Reshaping a helical minibinder against a Phycisphaerae protein-tyrosine-phosphatase

The starting design is a 64-residue minibinder that lays its second and third helices against a mostly loop-built surface of the target, a protein-tyrosine-phosphatase from Phycisphaerae.

Target sequence: MTAPSARSILFVCMGNICRSPMAEAMFKHQAVLRGVEGEFTVDSAGTGGWHAGSPPDERMQQTARKHGVDMDCRARQVRSSDFREFDLIICMDRENHANLLRAGAPPDRTRLMLDYHPDDRHQEVPDPYYGEHDGFQLVFELLQVGCEGLLDDLLSSDS

Starting design: YLSLEEMFEEFLEEVDLDPEQREAAEKEFERMKKGLAEQGIDDPEKYEENFELFARWLRKHLLA

Folding the sequences together gives this model.
């Protein structure tokens, strides 16, 4: 007999205004489409605390809305209780990962978002905040595929 | 422990910002101060942790 698959997921980036709130919204959206929304507790947070209380970046919101995805969270900083309360902590890049481990995140439950992307040429979700081109669309597309892979993994349980 | 203002002044002395970059950096710094205050973060150790992330972020994305 194996433990049930993870049911609580925390998405983490640096500021919690672009990448991690997009991942949170994307995962919730995909869970609704599959009829499993109620099976998951999903949240997002930042390794830095200075955007706390802010809505998602307006540019990220507009990109998501163009694709029918609403972002309705508020930014917050990661806290130590998150490391006890969430089954999985999913971060956007290697810098996020290192900072989470330094803050006490459990190594066996802290993973990169794009580990769930089937194309291994995509290893990190880039920070779009000062990007020049359509960096928000790139982030959206990477997270769409990454969250689909994560949800597939969680629902397929090898037990 | 340095104050957030002292840390930012040190950062500004270390980097060569044109006027637009300086204005952007100052705007982001004020946002950072306001955000930490709104979260109730006023511990000097937490200031250093957050400023380290902030400064690295500025170098990576504003000055690159």

The binder's Met32, Leu36, Leu53 and Phe54 gather around the target's Trp50, as does Asn50, which also hydrogen bonds to the backbone of target Gly49. Binder Trp57 lies against the target's Met14, Tyr129 and Tyr130 and hydrogen bonds to its Asp127. Binder Glu28 hydrogen bonds to both tyrosines, and Arg56 forms a salt bridge with target Glu95.

All structures and changes in binding here come from computation, not experiment. Each trial is compared with the template, meaning the best design so far, and every replacement is in the binder.

Trial 1. With threonine in place of Gln39, predicted affinity rises. The glutamine in helix 2 rests on target Ala52, whereas the shorter threonine only grazes Ala52 and Gly49. Binder Arg31 also loses its hydrogen bond to target Tyr129, so the contacts do not explain the gain. Thr39 enters the template.

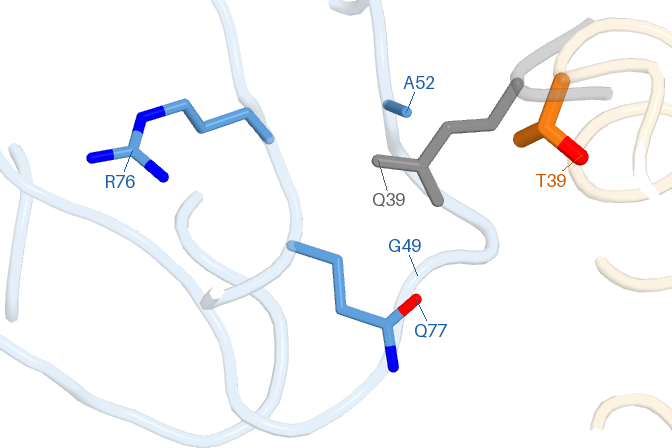
Threonine in place of Gln39 near target Gly49 and Ala52, with the old side chain gray, the new one orange and the target's residues blue. In every panel, a dashed line is a polar contact in that particular model; only those that persist from model to model count as bonds in the text.

Trial 2. Isoleucine in place of Glu28 has a strongly negative predicted effect. The glutamate hydrogen bonds to and packs against target Tyr129 and Tyr130, and without it no reliable pose emerges. Isoleucine cannot accept hydrogen bonds from tyrosine hydroxyls, which suggests that hydrophobic contact is not enough here.

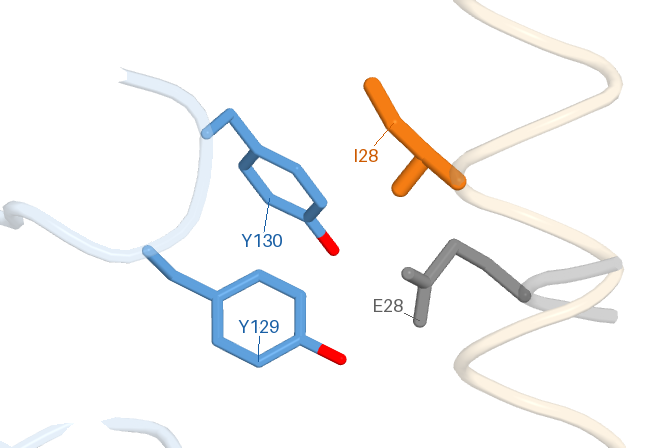
Isoleucine in place of Glu28, beside target Tyr129 and Tyr130.

Trial 3. Proline in place of Glu28 underperforms in silico. Again the binder cannot be placed with confidence. Proline gives up the same hydrogen bonds to the target's tyrosines and may also distort helix 2, so Glu28 stays.

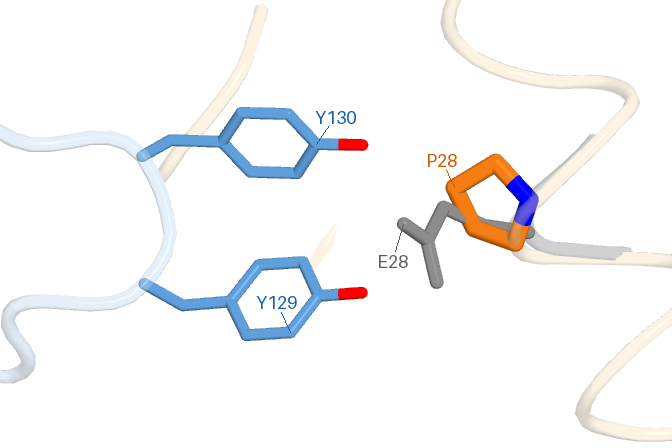
Proline in place of Glu28, laid onto the template's pose beside target Tyr129 and Tyr130.

Trial 4. Lysine in place of Arg31 leaves computed binding about level. In the template, this helix 2 arginine leans on target His51, while lysine hydrogen bonds to target Tyr129. One long cationic side chain seems to serve as well as the other, and the template is unchanged.

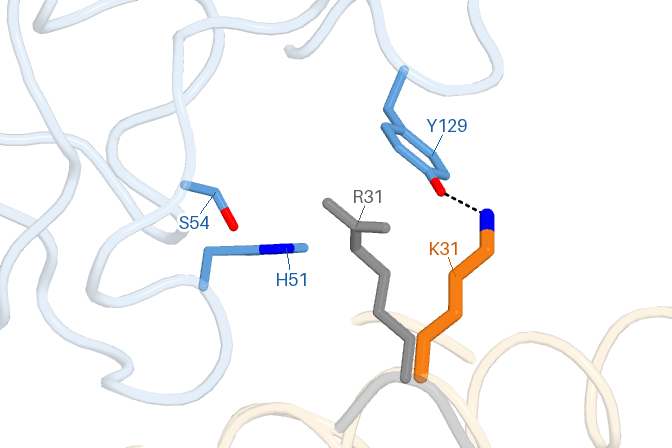
Lysine in place of Arg31, near target His51 and Tyr129.

Trial 5. With isoleucine in place of Arg31, computed binding goes up. The arginine's packing on target His51 gives way to glancing contact with His51 and Tyr129, which hardly accounts for the improvement. Possibly a compact, uncharged residue costs less to fit beside these rings than flexible arginine or lysine. Ile31 is carried forward.

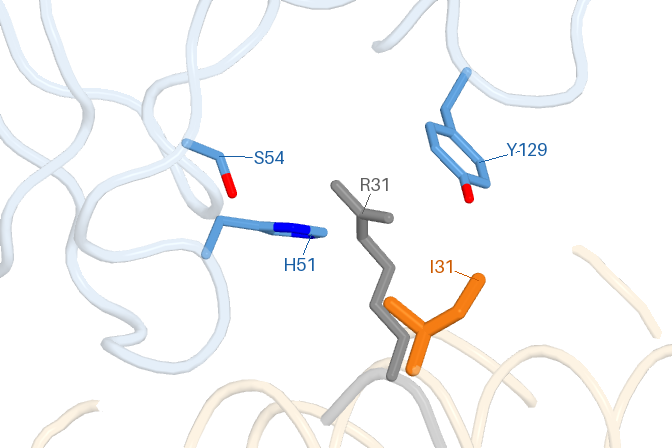
Isoleucine in place of Arg31, near target His51 and Tyr129.

Trial 6. Isoleucine in place of Ala24, glutamine in place of Met32 and alanine in place of Leu62 together send predicted affinity sharply down. In the template, Ala24 just reaches target Tyr130, Leu62 packs on that ring, and Met32 sits on target Trp50. The variant has no trustworthy pose. Weakening hydrophobic cover on two aromatic rings is a plausible cause, but the replacements cannot be judged separately.

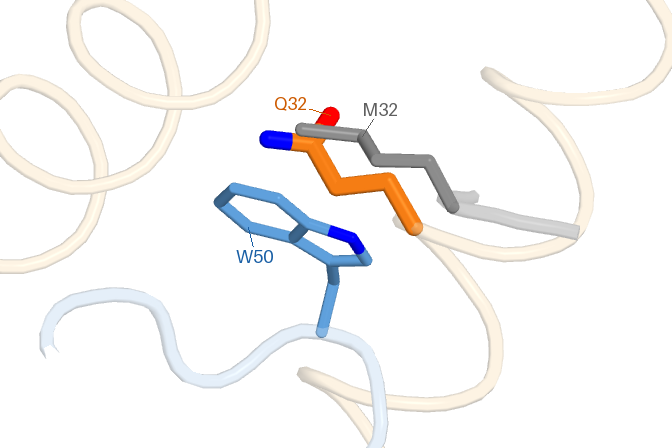
Glutamine in place of Met32, next to target Trp50.

Trial 7. With phenylalanine in place of Met32, the predicted effect is negative. Both side chains pack on target Trp50, so the contact itself survives. A broad, rigid ring probably fits less well than an aliphatic chain among the other binder residues surrounding that tryptophan.

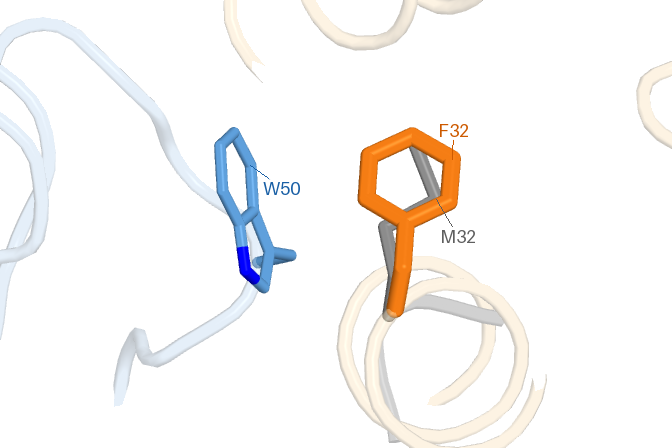
Phenylalanine in place of Met32, against target Trp50.

Trial 8. Alanine in place of Asn50 underperforms badly in silico. This helix 3 asparagine hydrogen bonds to the backbone of target Gly49 and packs on target Trp50, and the alanine variant finds no convincing placement. The glycine-rich loop's exposed backbone likely needs a polar partner, which a methyl group cannot provide.

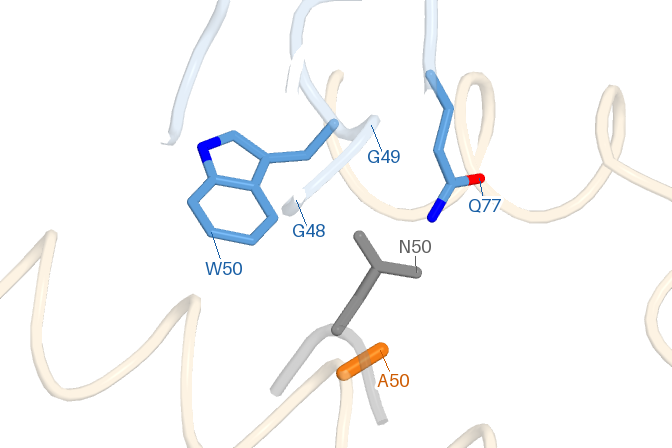
Alanine in place of binder Asn50, near target Gly48, Gly49 and Trp50.

Trial 9. Aspartate in place of Glu28 raises predicted affinity. It keeps the hydrogen bonds to target Tyr129 and Tyr130 but packs only on Tyr129. Meanwhile, binder Leu58 picks up contact with Tyr130 and His61 loses it. Given the isoleucine and proline results, the carboxylate appears to be what matters, and a shorter arm may hold it with less flexibility to lose. Asp28 joins the template.

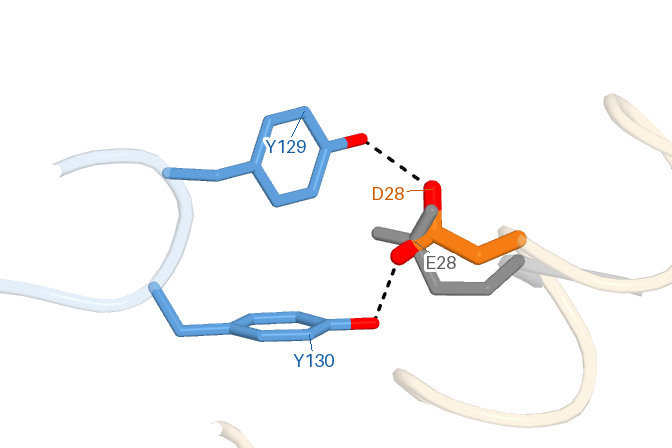
Aspartate in place of Glu28, facing target Tyr129 and Tyr130.

Trial 10. With phenylalanine in place of Met32, arginine in place of Leu36 and alanine in place of Asn50, computed binding drops steeply. All three original residues touch target Trp50, and the variant yields no dependable pose. The phenylalanine and alanine are each unfavorable alone, so this says little about the arginine.

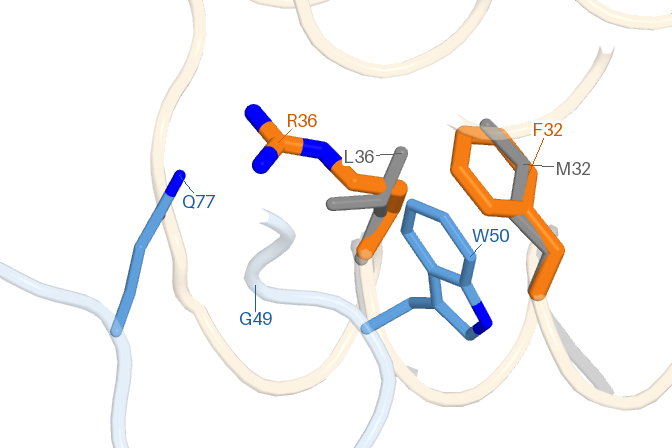
Phenylalanine in place of Met32 and arginine in place of Leu36, laid onto the template's pose near target Gly49 and Trp50.

Trial 11. A variant with leucine in place of Met32, glutamine in place of Asn50 and arginine in place of Lys60 outperforms the template in silico. Leucine maintains the packing on target Trp50. The longer glutamine keeps the contact with Trp50 and the backbone hydrogen bond to target Gly49, and also reaches Gly48. Arginine preserves lysine's salt bridge with target Glu95 and packs against it too. Each retains the old chemistry in a new shape, and although none can be credited individually, all three go into the template.

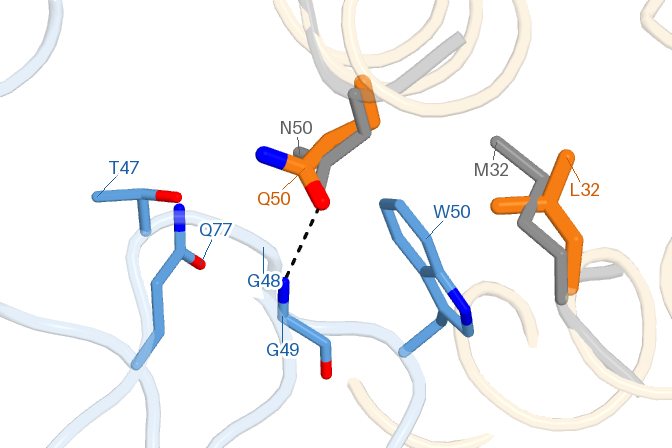
Glutamine in place of binder Asn50 and leucine in place of Met32, by target Gly48, Gly49 and Trp50.

Trial 12. Arginine in place of Glu10 makes no appreciable difference to predicted affinity. Neither residue makes lasting contact with the target from this spot on helix 1, which is presumably why a charge reversal is tolerated. Glu10 remains.

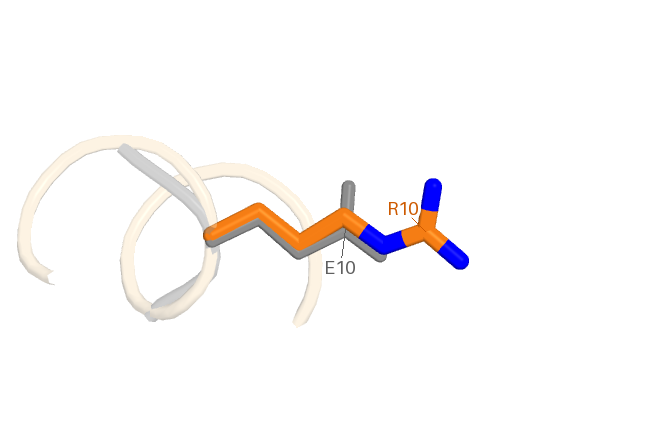
Arginine in place of Glu10, with no target residue close enough to be drawn.

Trial 13. With serine in place of Leu62, predicted affinity falls a long way. The leucine, late in helix 3, packs on target Tyr130, while the small polar serine makes no stable contact. Binder His61 gains a hydrogen bond to target Asp127 and contact with Tyr130, and Arg60 gains a salt bridge with target Asp93. These apparently cannot make up for the leucine's hydrophobic cover.

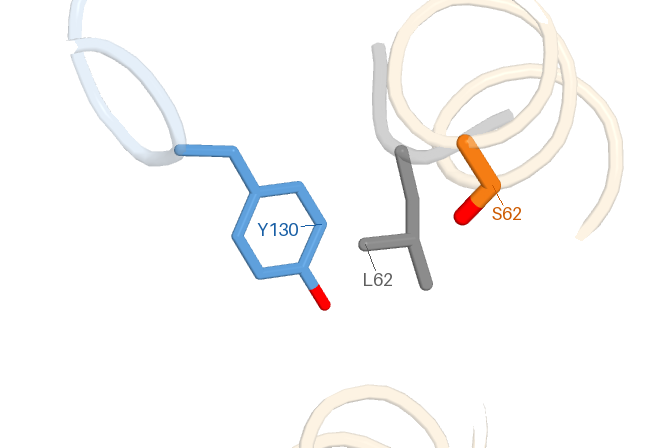
Serine in place of Leu62, near target Tyr130.

Trial 14. For phenylalanine in place of Leu32, leucine in place of His61 and valine in place of Leu63, the predicted effect is heavily negative. Phenylalanine still meets target Trp50, position 61 moves its contact from target Asp127 to Tyr130, and position 63 stays clear of the target. Binder Asp28 and Arg60 gain contacts, but Gln50 comes off target Trp50 and Leu53 off target Thr47. Crowding by the phenylalanine would fit trial 7, though the other replacements may contribute.

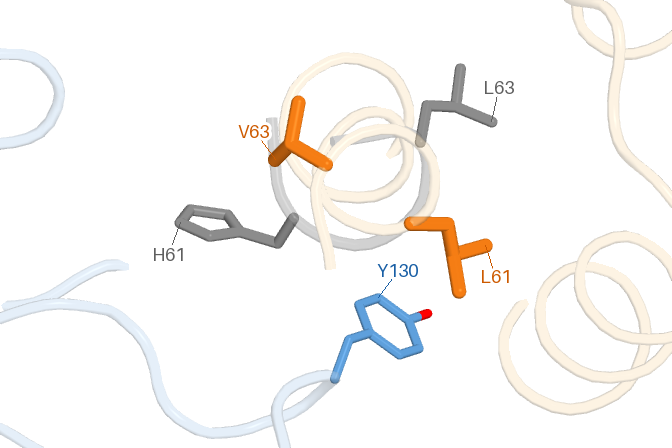
Leucine in place of His61 and valine in place of Leu63 near target Tyr130, with the old binder laid onto the new pose.

Trial 15. Computed binding goes down with arginine in place of Glu10, phenylalanine in place of Leu32 and serine in place of Arg56. Position 10 remains away from the target, while serine reduces the salt bridge with target Glu95 to a hydrogen bond. Phenylalanine packs on target Trp50, but again Gln50 loses its packing and Leu53 leaves target Thr47. That recurrence suggests the ring disturbs its neighbors, although the lost salt bridge may also matter.

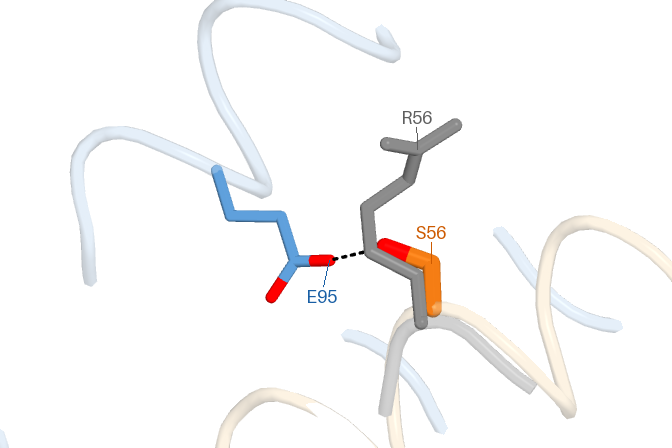
Serine in place of Arg56, opposite target Glu95.

Trial 16. Aspartate in place of His61 is essentially neutral in silico. The histidine packs on target Asp127, and the replacement puts a like charge close to it. Binder Arg60 gains a salt bridge with target Asp93, which may offset the repulsion. The template keeps His61.

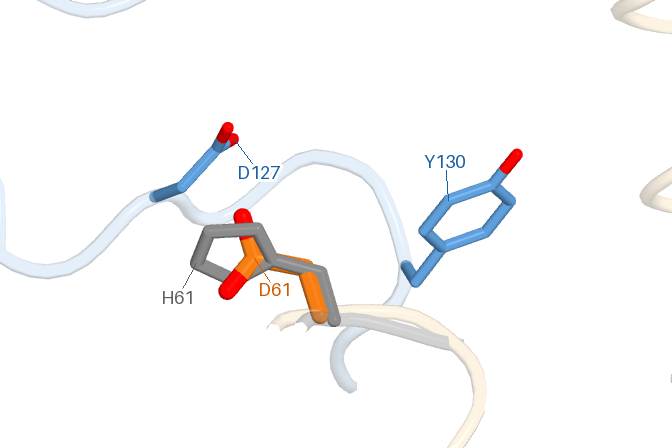
Aspartate in place of His61, near target Asp127 and Tyr130.

Trial 17. Alanine in place of Leu32 lowers predicted affinity. It still touches target Trp50, but binder Gln50 no longer packs there, and helix 2 picks up contacts with target Gly49 and Ala52. Alanine probably underfills a space that phenylalanine overfills, so Leu32 stays.

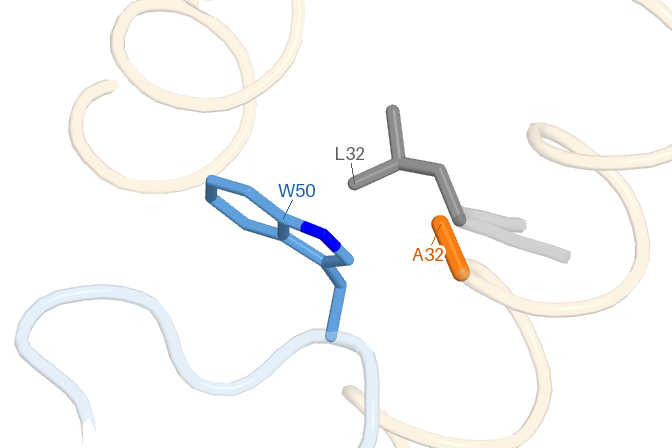
Alanine in place of Leu32, against target Trp50.

The best design overall is the one from trial 11, carrying Asp28, Ile31, Leu32, Thr39, Gln50 and Arg60. Its predicted binding is far better than the starting design's, and its interface is modelled with confidence.

Final design: YLSLEEMFEEFLEEVDLDPEQREAAEKDFEILKKGLAETGIDDPEKYEEQFELFARWLRRHLLA

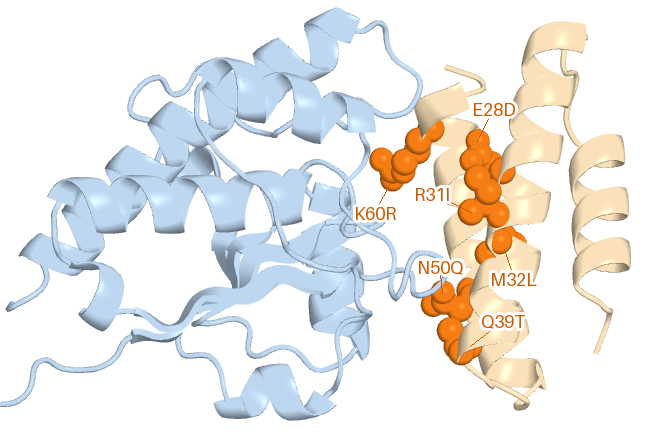
The whole final complex, with the target pale blue, the binder pale orange and the side chains that differ from the start as orange spheres.

The predictions favor a binder that grips two aromatic sites on this target. Around target Trp50, they favor a medium aliphatic residue such as leucine at binder position 32, alongside Leu36, Leu53 and Phe54, with an amide at position 50 to reach the backbone of target Gly49. At target Tyr129 and Tyr130, they favor a carboxylate at binder position 28, preferably aspartate, and hydrophobic cover from Leu62, next to Trp57 and Leu58. Binder Arg56 and Arg60 complement target Glu95, although neither is tested alone, and Phe54, Leu53, Trp57 and Leu58 are never varied.

At the binder's margins, the predictions prefer isoleucine at 31 and threonine at 39, and tolerate the charge changes tried at 10 and 61. They argue against removing the hydrogen bonding groups at 28 or 50, putting phenylalanine or alanine at 32, or trading Leu62 for a small polar residue.